The target was a bacterial DUF3368 domain-containing protein.

Target sequence: MTDKLTVVITDTSCFIILEKLQALHLLPQLFGNIITTPEIAAEYGNPLPDWVNIQTVTNTELQQQLAQQVDPGEASAIALAAEIDCDYLLTDDKDARKLAAKRGIAIKGSGGVLLLAKELGAIPLLKPYLEKMQQTNFRISSQLIEALLRDAGE

Starting nanobody sequence: QVQLQESGGGLVQAGGSLRVSCAASGRTDRILAVAWFRQAPGKEREFLAAMLRSGFTTYGDSVRGRFTISRDYAKNSVDLQLDGLRPEDTAVYYCAAVEIPPGGGLRSEYQYWGQGTQVTVSS

In silico complex, binder last:
Amino acid sequence: MTDKLTVVITDTSCFIILEKLQALHLLPQLFGNIITTPEIAAEYGNPLPDWVNIQTVTNTELQQQLAQQVDPGEASAIALAAEIDCDYLLTDDKDARKLAAKRGIAIKGSGGVLLLAKELGAIPLLKPYLEKMQQTNFRISSQLIEALLRDAGE
Amino acid sequence: QVQLQESGGGLVQAGGSLRVSCAASGRTDRILAVAWFRQAPGKEREFLAAMLRSGFTTYGDSVRGRFTISRDYAKNSVDLQLDGLRPEDTAVYYCAAVEIPPGGGLRSEYQYWGQGTQVTVSS
Repeated sequence: MTDKLTVVITDTSCFIILEKLQALHLLPQLFGNIITTPEIAAEYGNPLPDWVNIQTVTNTELQQQLAQQVDPGEASAIALAAEIDCDYLLTDDKDARKLAAKRGIAIKGSGGVLLLAKELGAIPLLKPYLEKMQQTNFRISSQLIEALLRDAGE
Repeated sequence: QVQLQESGGGLVQAGGSLRVSCAASGRTDRILAVAWFRQAPGKEREFLAAMLRSGFTTYGDSVRGRFTISRDYAKNSVDLQLDGLRPEDTAVYYCAAVEIPPGGGLRSEYQYWGQGTQVTVSS
């Protein structure tokens, strides 16, 4: 019937902003299988929703190599994504995007999640979410906002 | 490549019902969602409902409560049940599909469209 998409959370900023927007539920609705590592879970500092699966990296050699290039949480998440059948990394971090691109791993940022939610009818309008996002300490450029609204037809 | 074919349109009296079906063929293993849209003459295309790969369903505001999207496993189709039809529901009804994008974040993800099926509601 359904083959859920697997999304690995690479850093907590996307998760935190979606929580502040009361949009966290979109992750299981759009993708289904949301995974992170113990290292990322510890960085989050709050209880994760029960639908987030926590999985330990087995390829610790890759994890250690990545930790020389990115912070330990990101290293764990990217290493996990490399050893499982991962459809997307969830990240807004430019360095994580570069490293994922070198490894052929697709990325969704928080704006991309909201845009997809609008496209599939899970939210009626994108603009109110982006306006709320601007009212937080989350950094998002006006150029990205304009592009997201254009892609949403708003 | 994915091919979509709508069926089930026709003429119906106000208050009546129709069921439109979207059959998908070709390489369907990468489909993330199948959605129904409609377009009346002189109007913009309107989102009605979507069936996501996860099984989650979504509805546009104008049709919530009147239209129901479902999957017919025997026919391998995504169907839209149209109840309580009104003359303003007269339109060409299109199904569309979103493929899992390799790079993420794009404009509209609906890359595949059927030819449409006409629904006409008489007063």

All structures and binding effects described here were predicted computationally, not measured in a laboratory.

## Round 1

Substituting R to L at position 53 and G to L at position 104 (numbered sequentially along the chain) greatly reduced predicted binding. In the binder's CDR2, R53 had packed against target D3 and hydrogen-bonded to its backbone, while G104 in CDR3 only grazed target I107. Leucine's side chain cannot make that bond, a possible cause, but the variant could not be placed reliably.

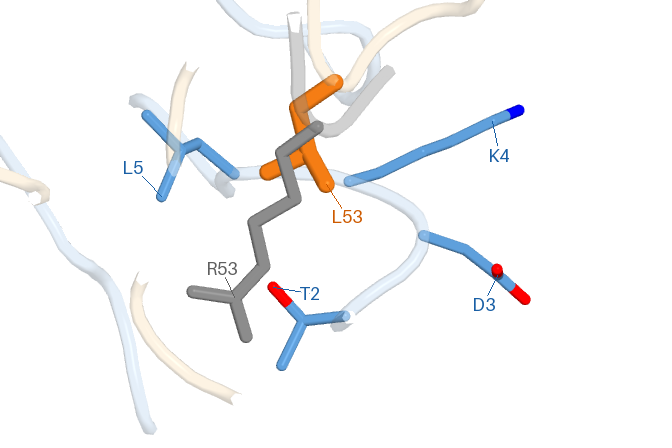
R to L at position 53, with the old side chain gray, the new one orange and target T2, D3, K4 and L5 blue. Throughout, dashed lines are the polar contacts of just the one model drawn; the text goes by what most predictions agree on, which may be fewer bonds.

## Round 2

F to T at position 56 with P to L at position 101 was strongly disfavored by the calculation. Binder F56 had rested against target Q29, and P101 had brushed target Y88. No dependable complex emerged; the short, polar threonine may have covered Q29 poorly.

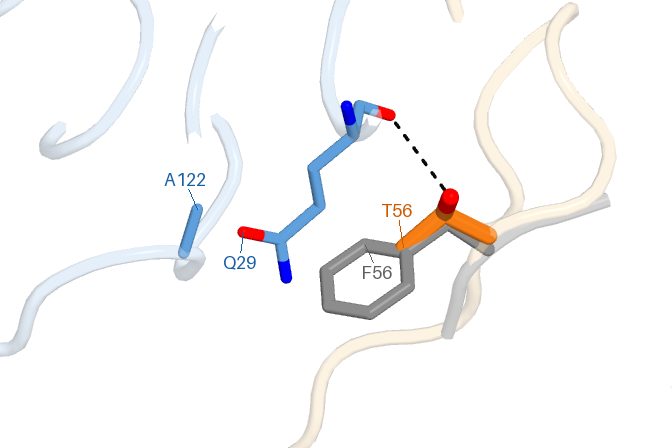
F to T at position 56, near target Q29 and A122.

## Round 3

With G to I at position 55 and L to I at position 106, predicted binding fell sharply. Binder G55 had lightly touched target T2, as L106 had target L115 and D151. Such marginal contacts did not explain why the binding mode became uncertain.

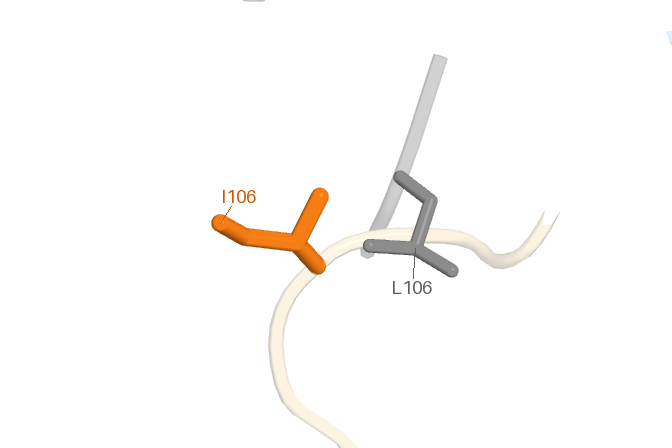
L to I at position 106, with no target residue close enough to draw.

## Round 4

Three CDR3 substitutions, R to H at position 107, S to K at position 108 and E to R at position 109, were heavily disfavored. Binder R107 had packed against target D151, the S108 backbone had hydrogen-bonded to target E119, and E109 had skimmed that same glutamate. Two long, positive side chains may have unsettled this stretch, although there was no reliable structure to inspect.

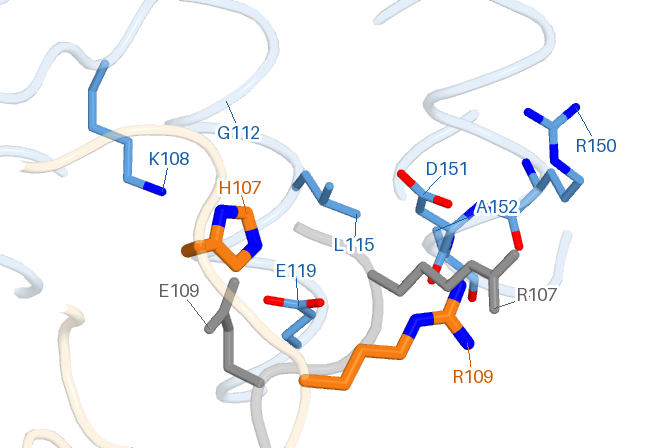
R to H at position 107 and E to R at position 109, overlaid on the parent pose near target K108, E119 and D151.

## Round 5

Pairing P to L at position 101 with R to L at position 107 reduced predicted binding. Binder L101 gained a backbone hydrogen bond to target Y88, which proline had only brushed, but L107 lost the contact with target D151. Arginine plausibly suited that acidic neighbor better. Because L101 allowed a defined complex here, it was probably not the sole problem in round 2.

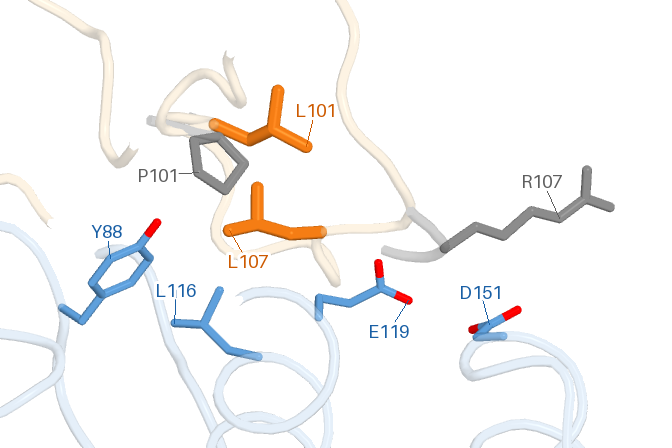
P to L at position 101 and R to L at position 107, with target Y88, L116, E119 and D151.

## Round 6

This round combined R to W at position 53, P to W at position 101 and E to Y at position 109, and predicted binding was far lower. The substitutions replaced the arginine bonded to target D3 and two residues grazing target Y88 and E119. Three large rings may have been hard to accommodate, as no convincing placement was found. The starting design remained the parent sequence.

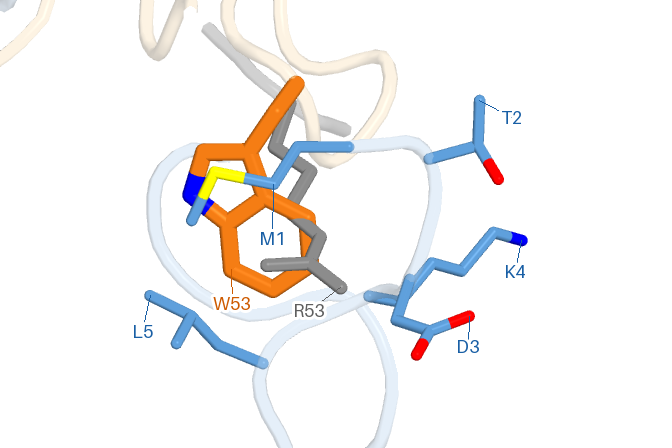
R to W at position 53, beside target M1 through L5.

## Round 7

Together, R to H at position 53, F to L at position 56 and G to Q at position 104 improved predicted binding. Where binder R53 had engaged target D3, H53 packed against target T2 and F31 and hydrogen-bonded to the backbone of target L30. L56 preserved the packing against target Q29, while Q104 found no stable partner.

Elsewhere, binder D29 gained a backbone hydrogen bond to target T2, binder V34 and L106 met target M1 and L148 respectively, and binder T58 lost target A122. Histidine's compact, polar ring offered a plausible explanation, although its effect was not isolated. This variant became the parent sequence.

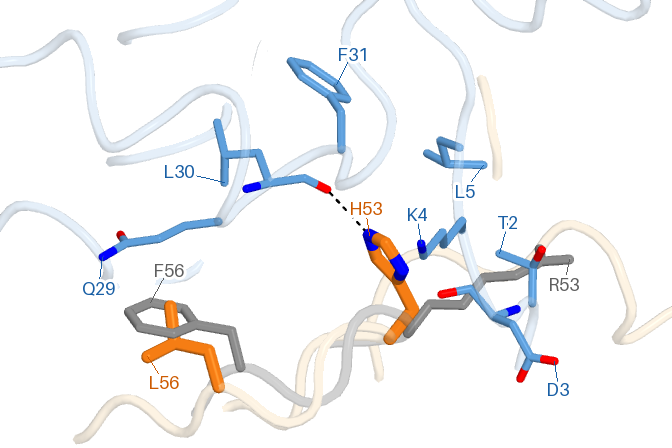
R to H at position 53 and F to L at position 56, with target T2, D3, Q29, L30 and F31.

## Round 8

The calculation strongly disfavored the combination of I to N at position 31, L to I at position 32 and Y to M at position 110. In CDR1, I31 had packed against target M1 and paired backbones with target T2, while L32 lay against target L5, L116 and L120. Binder Y110 had contacted target L120 and hydrogen-bonded to the E119 backbone. Disturbing so much largely nonpolar packing may explain why no clear binding mode survived.

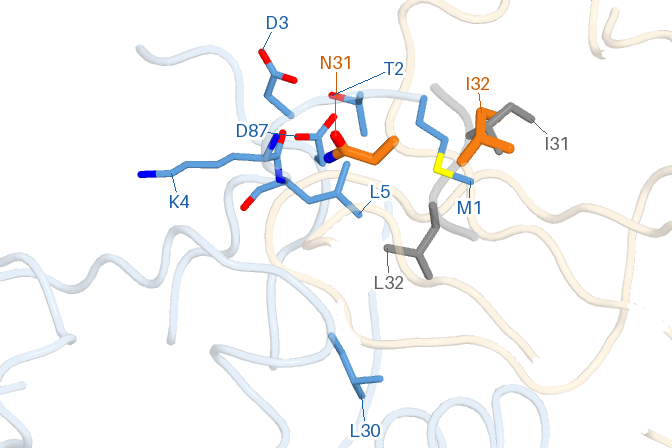
I to N at position 31 and L to I at position 32, overlaid on the parent pose near target M1, T2, L5 and L30.

## Round 9

After D to P at position 29, R to V at position 107 and E to V at position 109, predicted binding was reduced. Binder positions 29 and 107 lost their backbone hydrogen bonds to target T2 and D151 respectively. V109 packed against target L116 and E119, but lacked glutamate's salt bridge to target K108 and its backbone bond to E119.

Binder R30, I31 and H53 gained contacts near the target's N-terminus, while M51 and I100 lost packing against target M1 and Y88. The lost polar interactions probably outweighed the gains.

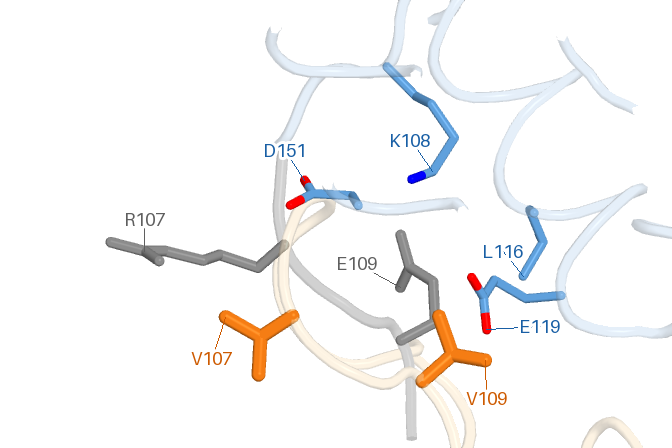
R to V at position 107 and E to V at position 109, with target K108, L116, E119 and D151.

## Round 10

S to G at position 108 plus E to P at position 109 caused a large drop in predicted binding. In the parent sequence, S108 only grazed target E119, but E109 held the salt bridge and backbone bond just described. Proline has neither a charge nor a backbone NH, and glycine adds flexibility, so either could have contributed to the poorly defined complex.

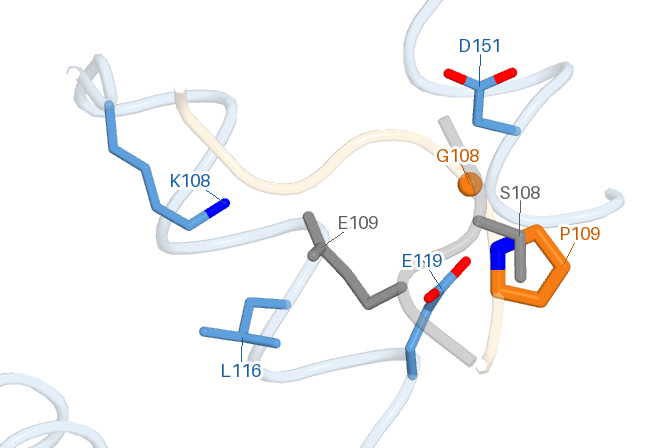
S to G at position 108 and E to P at position 109, overlaid on the parent pose near target K108, L116 and E119.

## Round 11

L to F at position 52 with S to L at position 54 was favored by the calculation. Binder L52 had contacted target L30 and L120; the larger F52 spanned target Q29, L120, G121 and A122. Position 54 traded a hydrogen bond to the target's Q29 backbone for packing against its P28.

The nanobody also shifted. Its H53 now bonded to the backbones of target P28 and Q29, and its L32 left target L5 for L30. Binder R30 lost a salt bridge to target D87, and A33 lost target L120. Broader nonpolar coverage by CDR2 may have repaid those losses, though neither substitution was tested alone. Both were carried into the new parent sequence.

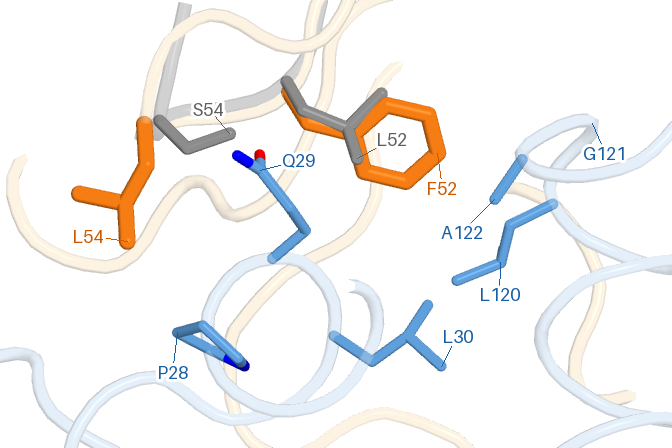
L to F at position 52 and S to L at position 54, with the old binder overlaid on the new pose near target P28, Q29 and L120 through A122.

## Round 12

Introducing L to T at position 54 and E to K at position 109 lowered predicted binding steeply. Binder L54 had covered target P28, whereas E109 by now only brushed target E119 and L120. Threonine may have matched the nonpolar proline ring poorly, but without a trustworthy structure the charge reversal was also suspect.

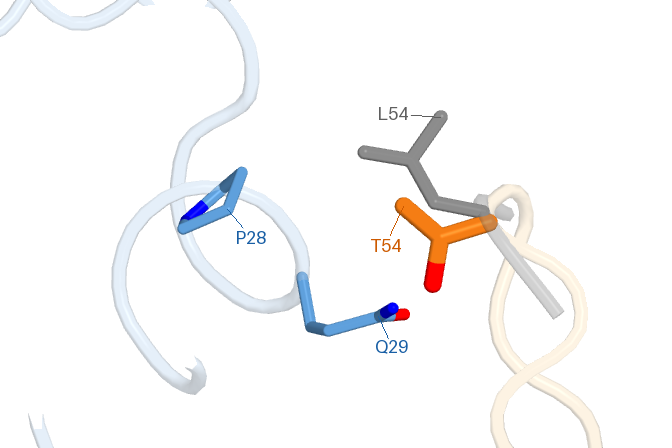
L to T at position 54, overlaid on the parent pose beside target P28 and Q29.

## Round 13

G to N at position 55 and I to V at position 100 were strongly disfavored as a pair. Binder G55 had scarcely reached target Q29, but I100 had packed along target K4, L5 and T6. The variant's placement was uncertain; shortening that side chain or restricting the CDR2 backbone could have been responsible.

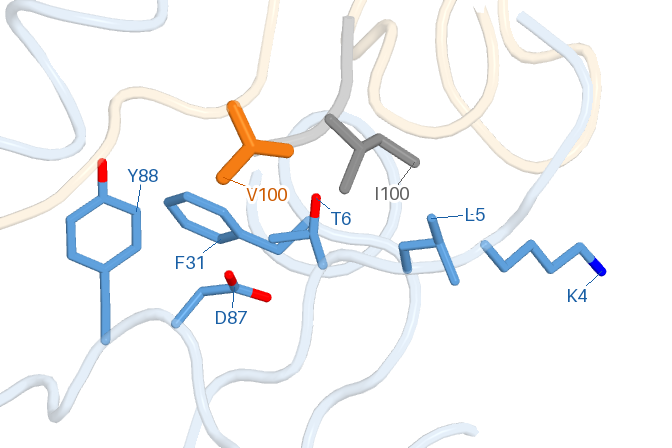
I to V at position 100, near target K4, L5, T6 and Y88.

## Round 14

For L to I at position 54 with E to T at position 109, predicted binding was greatly reduced. The packing against target P28 and the slight contacts with target E119 and L120 were again involved, and no reliable complex formed. Isoleucine, like threonine, branches next to the backbone, hinting that shape mattered at position 54. However, both tests also replaced E109.

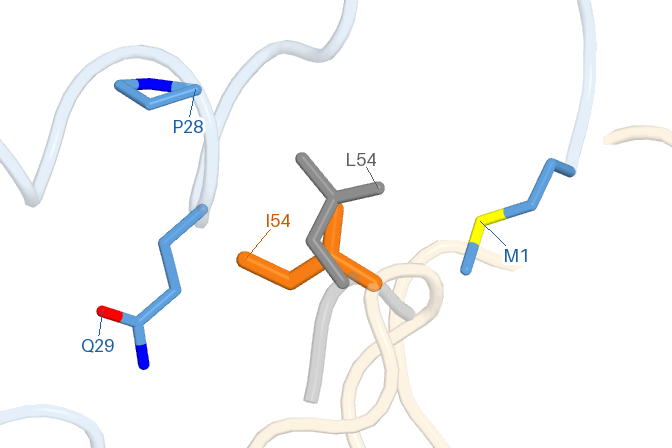
L to I at position 54, with target M1, P28 and Q29.

## Round 15

Combining I to Y at position 100 with Y to G at position 110 was heavily disfavored by the calculation. Glycine removed the binder ring that had packed against target L120 and the hydroxyl bonded to its backbone, while Y100 may have crowded target K4 through T6. The prediction was too uncertain to separate these effects.

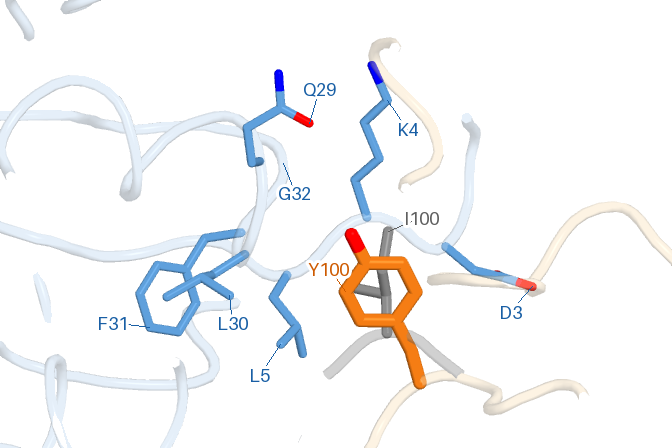
I to Y at position 100, near target K4, L5, L30 and F31.

## What the predictions favored

The best design came from round 11, with predicted binding far better than at the start. It carried F52, H53, L54, L56 and Q104.

Final sequence: QVQLQESGGGLVQAGGSLRVSCAASGRTDRILAVAWFRQAPGKEREFLAAMFHLGLTTYGDSVRGRFTISRDYAKNSVDLQLDGLRPEDTAVYYCAAVEIPPGQGLRSEYQYWGQGTQVTVSS

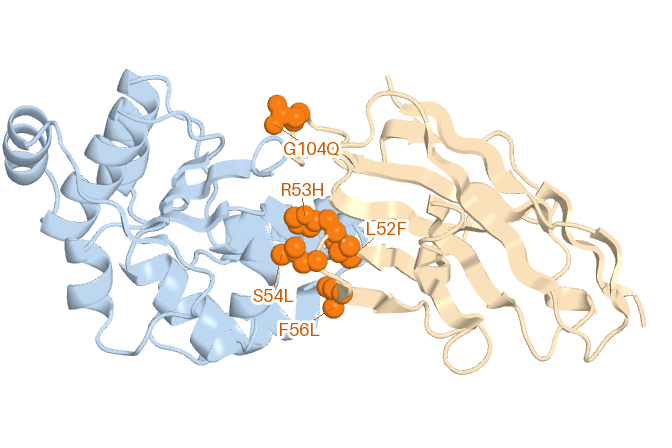
The final complex, with the target pale blue, the binder pale orange and side chains that differ from the start as orange spheres.

The predictions favored a CDR2 that combined nonpolar packing with hydrogen bonds to exposed target backbone. That meant an aromatic at position 52 bridging target Q29 and L120 through A122, a compact hydrogen-bonding histidine at 53, and leucines at 54 and 56 against target P28 and Q29. Binder L32 added packing against target L30, and binder F47 and T58 engaged target G121.

In CDR3, they favored isoleucine at 100 along target K4 through T6, proline at 102 against target F31 and L116, and V98 and Y110 against target L120. Target Y88 hydrogen-bonded with the binder's P102 and G103 backbones and its polar Q104, while target E119 bonded with the small binder S108.

Variants were disfavored when they put leucine or tryptophan at binder position 53, placed beta-branched residues at 54 or 56, resized I100, or replaced G55, P101 or any of R107 through Y110. Every such substitution came with others, so these were cautions drawn from combinations rather than rules for single positions.